The target is a minor tail protein from Vibrionaceae, possibly one domain of it: MTLPVFPPTIRLVMGYEEEVDLGVERTNMDGGIAKQRPKYSLPIVVRKAKVVAVSFADKTAFDRWYIDDLKGAAWFTYQDPLRAGGTVTARFKNPSLTWTMVAGQLWESNVEIESIGGL

The starting nanobody, numbered sequentially along its chain, is: QVQLQESGGGLVQAGGSLRLSCTVSGRTSLNYVLGWFRQAAGKGREFVAAMYWDLDISYHTDSVKGRFTISKDSAKNTMYLQMNSLKPEDTAVYYCAHRGFGGNGLTPSSFSNWGQGTQVTVSS

Predicted starting complex, target first:
Amino acid sequence: MTLPVFPPTIRLVMGYEEEVDLGVERTNMDGGIAKQRPKYSLPIVVRKAKVVAVSFADKTAFDRWYIDDLKGAAWFTYQDPLRAGGTVTARFKNPSLTWTMVAGQLWESNVEIESIGGL
Amino acid sequence: QVQLQESGGGLVQAGGSLRLSCTVSGRTSLNYVLGWFRQAAGKGREFVAAMYWDLDISYHTDSVKGRFTISKDSAKNTMYLQMNSLKPEDTAVYYCAHRGFGGNGLTPSSFSNWGQGTQVTVSS
């Protein structure tokens, strides 16, 4: 089964803020240095990004992809511009999609996406 | 912090042309937006044009469409506004402004860093 692909007509603009989480658990010891170990073998990575649609038609097509293919929650693939176009599997962490119409037919949405690995 | 320096303003007759420049220096995020705004006497700042720097996407307000063209020279970190067919109603102080990645929209409040402005005066 092939995952949905982030629509090529939409700009996915990275904010270049990455949160890397290995699920480190800390356990307190008798007054000494806490014991800790990672919970995850691969990190959970959260990235801030912006979705930019340059026309209402593109925005509308993205809405249908988001609603119909992802149902707001499914995993999808995108190309990571920092890592030489490496494919990343991610999903939206946002509970909803909020669009702002800026000028003419330009639309923007601030999003957070999360992945397992993809570093 | 981002620093912006405008130049190229002046006095010109109606129908004439001017080219404004805005040079960007200092620390900025990737994926920023540079905008041109103008402020006529007694009015608020209004949006004129913007460049999504790394996307190479530009937009112009309707009142200047076809007359004004925004462009960039990436090697010089400079944005330009070519203003043709100038009208007396284009008379204003023109500002260059910077919106970092987290910003949203193309209103004056969307932009966090501003140049000093350059006066453009169009006479009849």

All structures and binding effects described here are computed rather than measured.

The first design combines p.Ile57Thr, p.Phe101Leu, p.Gly103Arg and p.Gly105Phe. Of the two, the starting nanobody and this variant, the better predicted binder is by far the starting nanobody, which remains the current lead. In it, binder Ile57 rests against target Arg11 and Val54, and binder Phe101 covers target Val13 to Gly15 and Lys48 to Lys50. Binder Gly103 and Gly105 make backbone hydrogen bonds to target Lys50 and Glu108, respectively. Bulky replacements may crowd this close approach, but the variant cannot be placed reliably, and no single swap can be blamed.

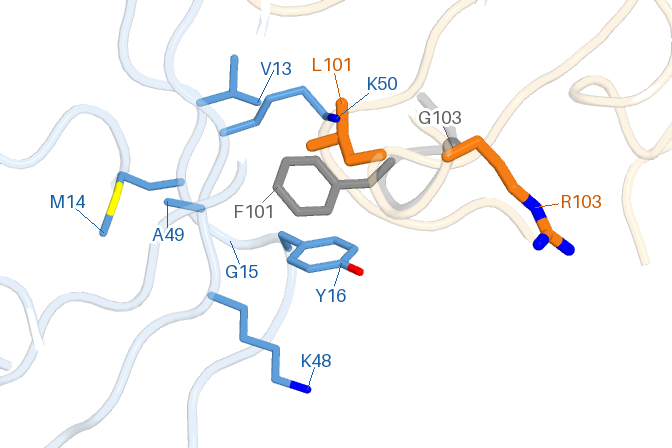
Swaps p.Phe101Leu and p.Gly103Arg near target Val13, Tyr16 and Lys50, with old side chains gray, new ones orange and target residues blue. In every panel, a dashed line is a polar contact in that particular model; only those that persist from model to model count as bonds in the text.

The swap p.Tyr52Phe is predicted to leave the nanobody an about equally good binder. In CDR2, binder Tyr52 lies against target Leu106 and Glu108 and hydrogen-bonds to the latter. Phenylalanine keeps the packing but, lacking the hydroxyl, loses the bond, while neighboring contacts with target Arg11 and Val54 also lapse. The hydroxyl therefore seems dispensable. The swap is not kept.

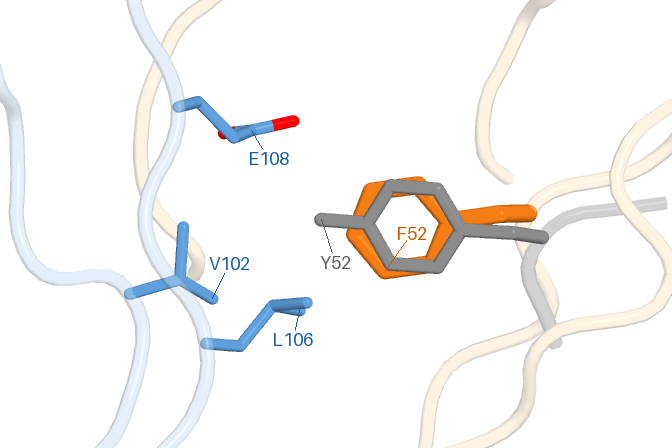
Swap p.Tyr52Phe beside target Val102, Leu106 and Glu108.

If p.Gly105Ser is tested, it is expected to come out about level with the current lead. This CDR3 position trades its backbone bond to target Glu108 for a glancing contact with target Val102, and binder Asn104 lets go of target Thr100. The contacts do not explain why these losses cost so little. Glycine stays.

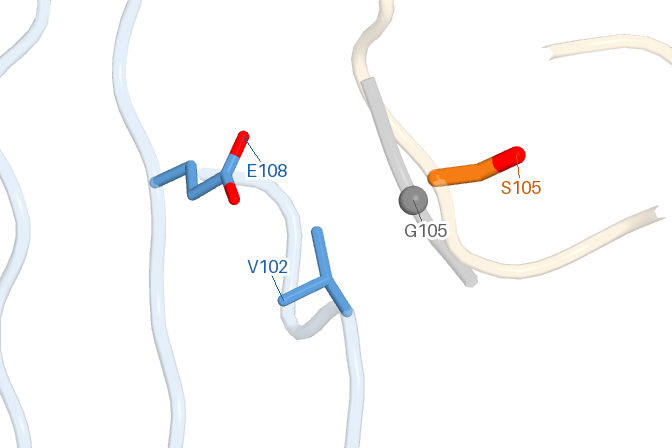
Swap p.Gly105Ser with target Val102 and Glu108.

What is modeled next is p.Tyr59Phe with p.Phe101Trp, p.Gly103Asn and p.Gly105Ala, and the combination appears to impair binding. In the current lead, binder Tyr59 touches target Ala103, while the three CDR3 residues hydrogen-bond through their backbones to target Lys50 or Glu108. A larger ring and the loss of flexible glycines could disturb that fit, although there is no trustworthy bound structure to confirm it. All four swaps are dropped.

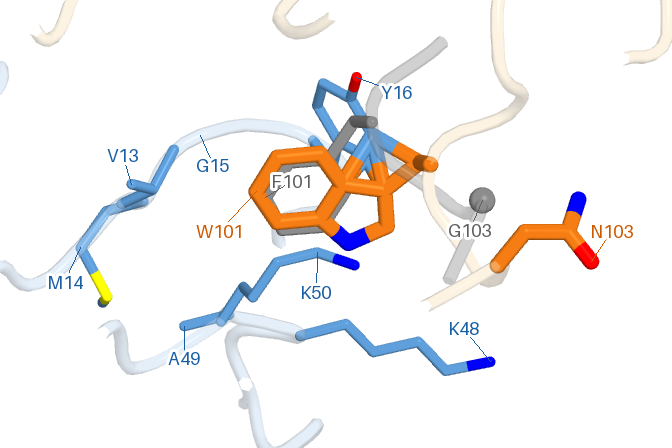
Swaps p.Phe101Trp and p.Gly103Asn near target Val13 to Tyr16 and Lys48 to Lys50.

The p.Tyr52Ile design's predicted affinity, compared with that of the current lead, is much lower. The binder gives up the ring that lies against target Leu106 and Glu108, and no dependable binding arrangement emerges. Since phenylalanine is tolerated, the likely problem is shape: branched isoleucine is hydrophobic but cannot supply a flat aromatic face. Tyrosine stays.

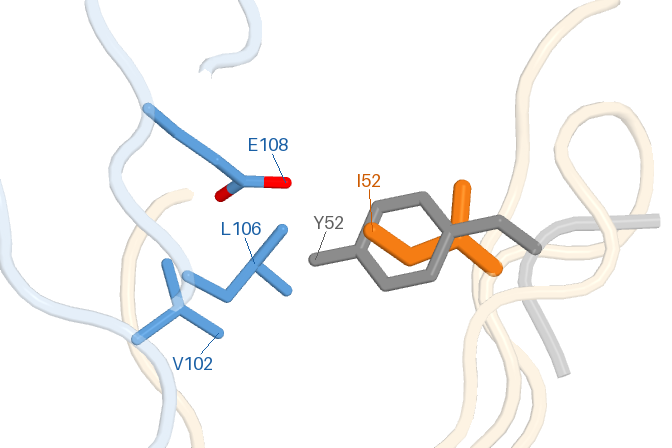
Swap p.Tyr52Ile beside target Val102, Leu106 and Glu108.

The swap p.Leu106Phe appears to improve predicted binding. In CDR3, binder Leu106 reaches only target Val102, whereas phenylalanine also reaches Ala103 and the target's own Leu106. Elsewhere, binder Tyr52 gains contact with target Val52, and binder Asn104 loses its hydrogen bond to target Thr100. The broader side chain plausibly shields more of this nonpolar patch from water. This design becomes the current lead.

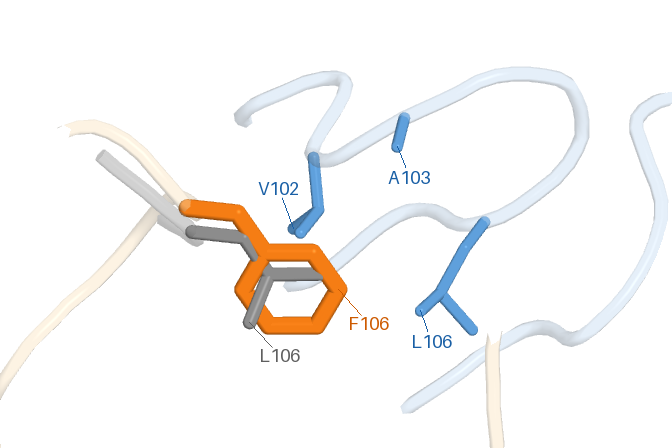
Binder swap p.Leu106Phe with target Val102, Ala103 and Leu106.

Of the current lead and its p.Leu30Pro variant, neither is clearly the better predicted binder. Leucine and proline at this CDR1 position both lean on target Tyr16, suggesting that a compact nonpolar side chain serves that contact as well as a longer one. The swap is not carried forward.

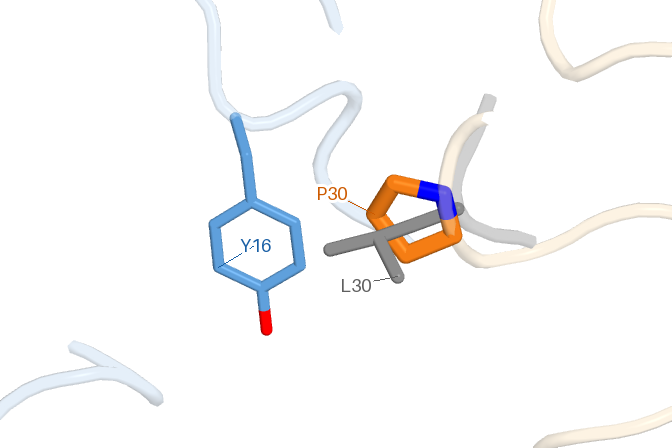
Swap p.Leu30Pro next to target Tyr16.

The swap p.Tyr52Val leaves the nanobody a far weaker binder in the prediction. Binder Tyr52 now contacts target Val52, Leu106 and Glu108, and with valine in its place the complex cannot be modeled with confidence. Like isoleucine, valine branches close to the backbone and probably lacks the reach and flat surface this site favors. The current lead stands.

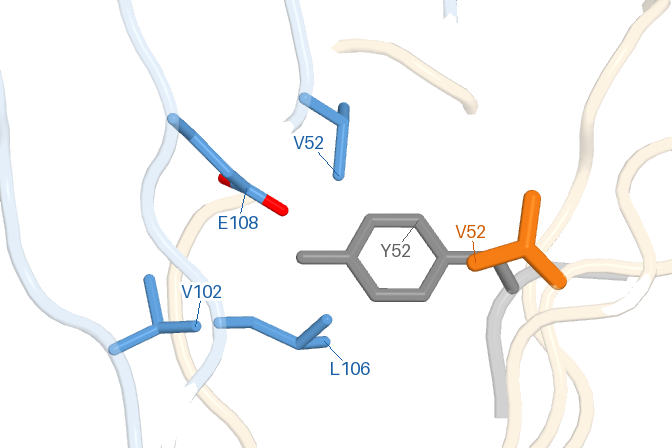
Binder swap p.Tyr52Val among target Val52, Val102, Leu106 and Glu108.

If p.Tyr52Lys, p.Gly102Ser, p.Asn104Thr and p.Gly105Asn are tested together, they are expected to come out far behind the current lead. Before the swaps, binder Gly102, Asn104 and Gly105 hydrogen-bond to target Asn110, Lys50 and Glu108, respectively; afterward, the placement is too uncertain to read. Lysine could in principle pair with target Glu108, but it removes the aromatic ring. That loss is a reasonable suspect, though the CDR3 changes may contribute. None is kept.

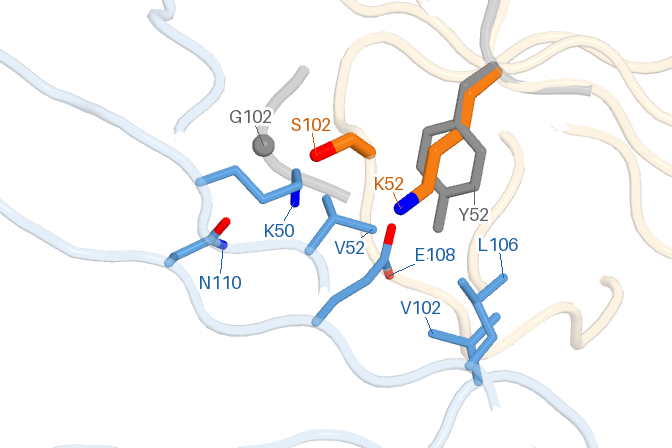
Swaps p.Tyr52Lys and p.Gly102Ser, laid onto the earlier design's pose, near target Lys50, Leu106, Glu108 and Asn110.

Modeled in this case are p.Leu30Asn, p.Asn31Gly, p.Ile57Val and p.Gly102Ser, and together they appear to enhance binding. The hydrogen bond to the backbone of target Met14 passes from binder Asn31 to the new Asn30, which still touches target Tyr16. Binder Gly31 only grazes target Val13, where asparagine made fuller contact. Binder Val57 preserves the contacts with target Arg11 and Val54, and binder Ser102 preserves the backbone bond to target Asn110. Meanwhile, binder Leu55 gains packing against target Val52, and binder Tyr52 loses its packing, but not its bond, with target Glu108. A better-seated CDR1 is one possible explanation, but no swap is isolated. All four enter the current lead.

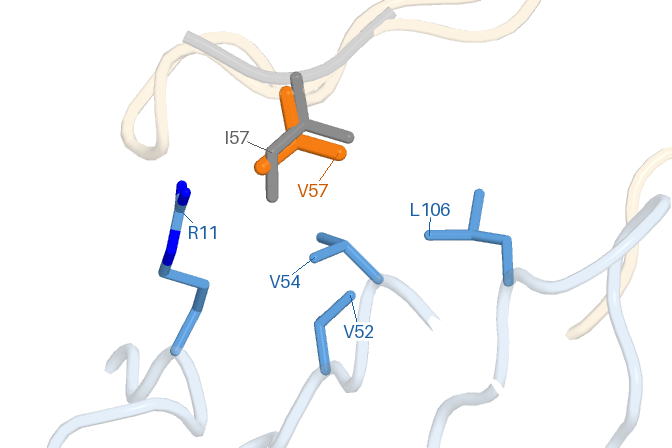
Swap p.Ile57Val with target Arg11, Val52, Val54 and Leu106.

Seemingly, the p.Asn104Ser design's computed affinity is about the same as the current lead's. Binder Asn104 hydrogen-bonds to target Lys50 and touches target Thr100; the shorter serine bonds to target Glu108 instead. Binder Tyr52 regains packing against that glutamate, while binder Ser102 loses its bond to target Asn110. These exchanges may roughly cancel, and asparagine stays.

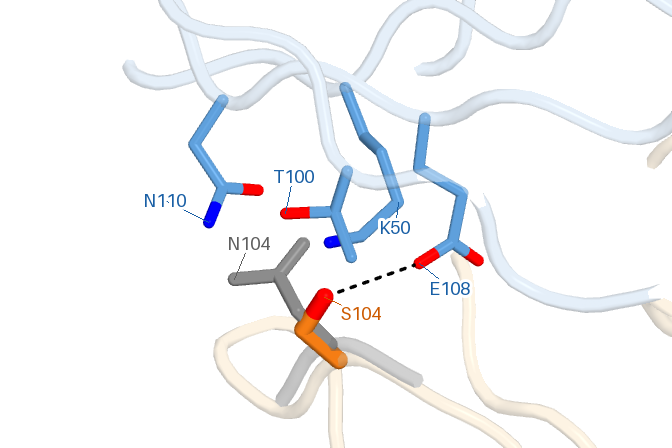
Swap p.Asn104Ser among target Lys50, Thr100, Glu108 and Asn110.

The combination of p.Leu55Lys, p.Tyr59Val, p.Ser102Arg and p.Asn104Phe appears to impair predicted binding. Binder Leu55 nestles among target Arg11, Val13 and Val52; lysine retains only Val13 and adds a bond to the backbone of target Leu12. Binder Val59 touches target Ala103 and Leu106 but lacks tyrosine's bond to target Gly104. Binder Arg102 trades the bond to target Asn110 for a salt bridge with target Glu17, and binder Phe104 spreads over target Thr100, Glu108 and Asn110 without bonding to Lys50. Binder Asn30, Phe101 and Phe106 also lose contacts. The new interactions apparently fail to repay the disrupted ones, and the design is set aside.

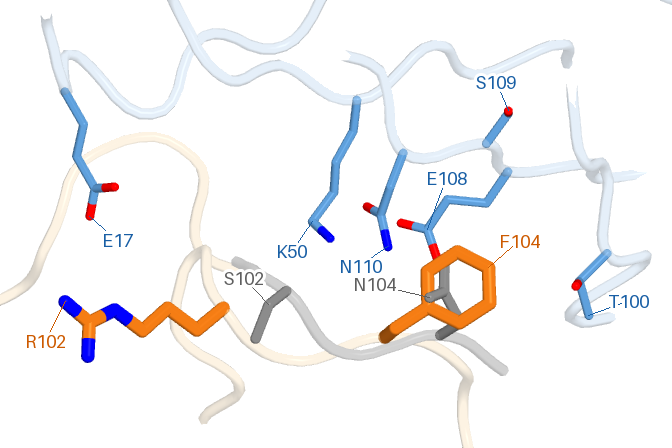
Swaps p.Asn104Phe and p.Ser102Arg near target Glu17, Lys50, Thr100, Glu108 and Asn110.

Between the current lead and a design carrying p.Tyr52Lys, p.Tyr59Thr, p.Phe101Ser and p.Gly105Phe, the better predicted binder is the current lead, by a wide margin. The swaps remove aromatic rings facing target Leu106, Ala103 and Val13, and add bulk where the binder's backbone meets target Glu108. No reliable complex results, so the cause is unresolved, although the outcome fits the other losses of the ring at binder position 52. Nothing is carried forward.

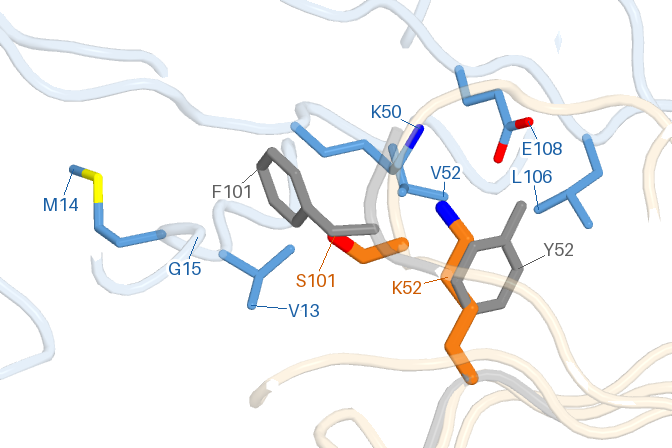
Swaps p.Phe101Ser and p.Tyr52Lys, laid onto the earlier design's pose, near target Val13, Lys50, Leu106 and Glu108.

The swap p.Phe101Pro is predicted to leave the nanobody a stronger binder. Proline gives up phenylalanine's broad coverage of target Val13 to Gly15 and Lys48 to Lys50, but keeps the backbone bond to Lys50. It settles against target Tyr16, which binder Asn30 releases. Contacts alone do not explain the gain; proline's restricted backbone may hold CDR3 in a shape suited to binding. This design becomes the current lead.

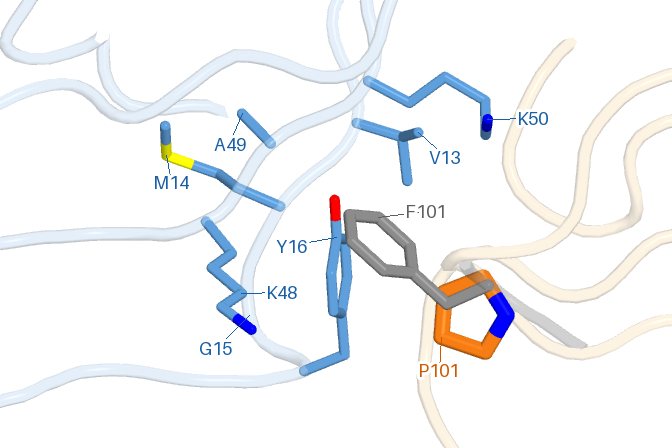
Swap p.Phe101Pro beside target Val13 to Tyr16 and Lys48 to Lys50.

If p.Tyr59Val is tested, it is expected to come out roughly level with the current lead. Binder Tyr59 touches target Ala103 and Gly104 and bonds to the latter's backbone, whereas valine contacts target Ala103, Gln105 and Leu106. Binder Asn104 loses contact with target Thr100, as does binder Phe106 with target Leu106. The new packing may offset these losses. Tyrosine is retained.

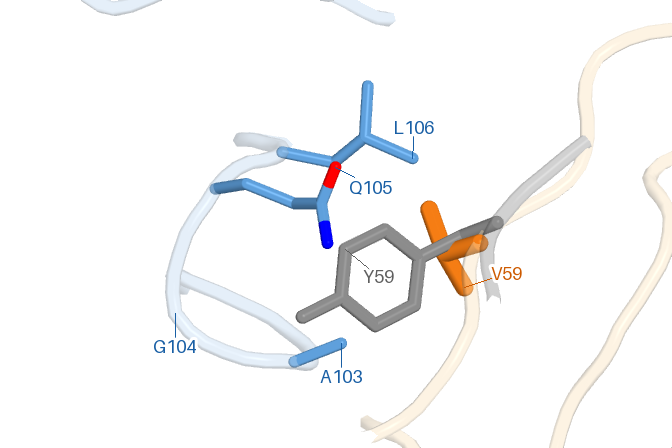
Swap p.Tyr59Val along target Ala103, Gly104, Gln105 and Leu106.

The best design overall carries p.Leu30Asn, p.Asn31Gly, p.Ile57Val, p.Phe101Pro, p.Gly102Ser and p.Leu106Phe. It has a confidently modeled interface and is predicted to bind far better than the start: QVQLQESGGGLVQAGGSLRLSCTVSGRTSNGYVLGWFRQAAGKGREFVAAMYWDLDVSYHTDSVKGRFTISKDSAKNTMYLQMNSLKPEDTAVYYCAHRGPSGNGFTPSSFSNWGQGTQVTVSS

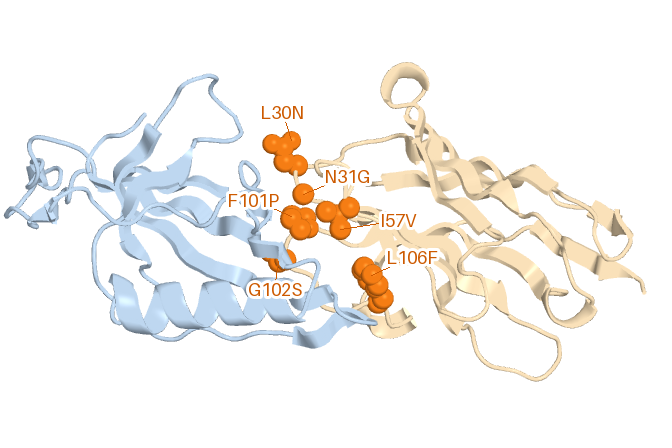
The whole final complex, with the target pale blue, the binder pale orange and side chains that differ from the start as orange spheres.

Against this target, the predictions favor an aromatic ring at binder position 52, facing target Val52 and Leu106, and phenylalanine over leucine at binder position 106, beside target Val102. Nonpolar binder Leu55 and Val57 cover the patch around target Arg11, Val13 and Val54, while binder position 59 accepts tyrosine or valine. In CDR1, an asparagine reaches the backbone of target Met14, though its move to position 30 is favored only as part of a group.

In CDR3, the predictions favor proline at 101 and small or polar residues from 102 to 105, which hydrogen-bond to target Lys50, Glu108 and Asn110. Binder Arg99, never varied, forms a salt bridge with target Glu108 while sitting near the like charge of target Lys50. The changes to avoid are nonaromatic residues at binder position 52 and, less certainly because they occur only in combinations, lysine at 55 and bulky side chains from 102 to 105.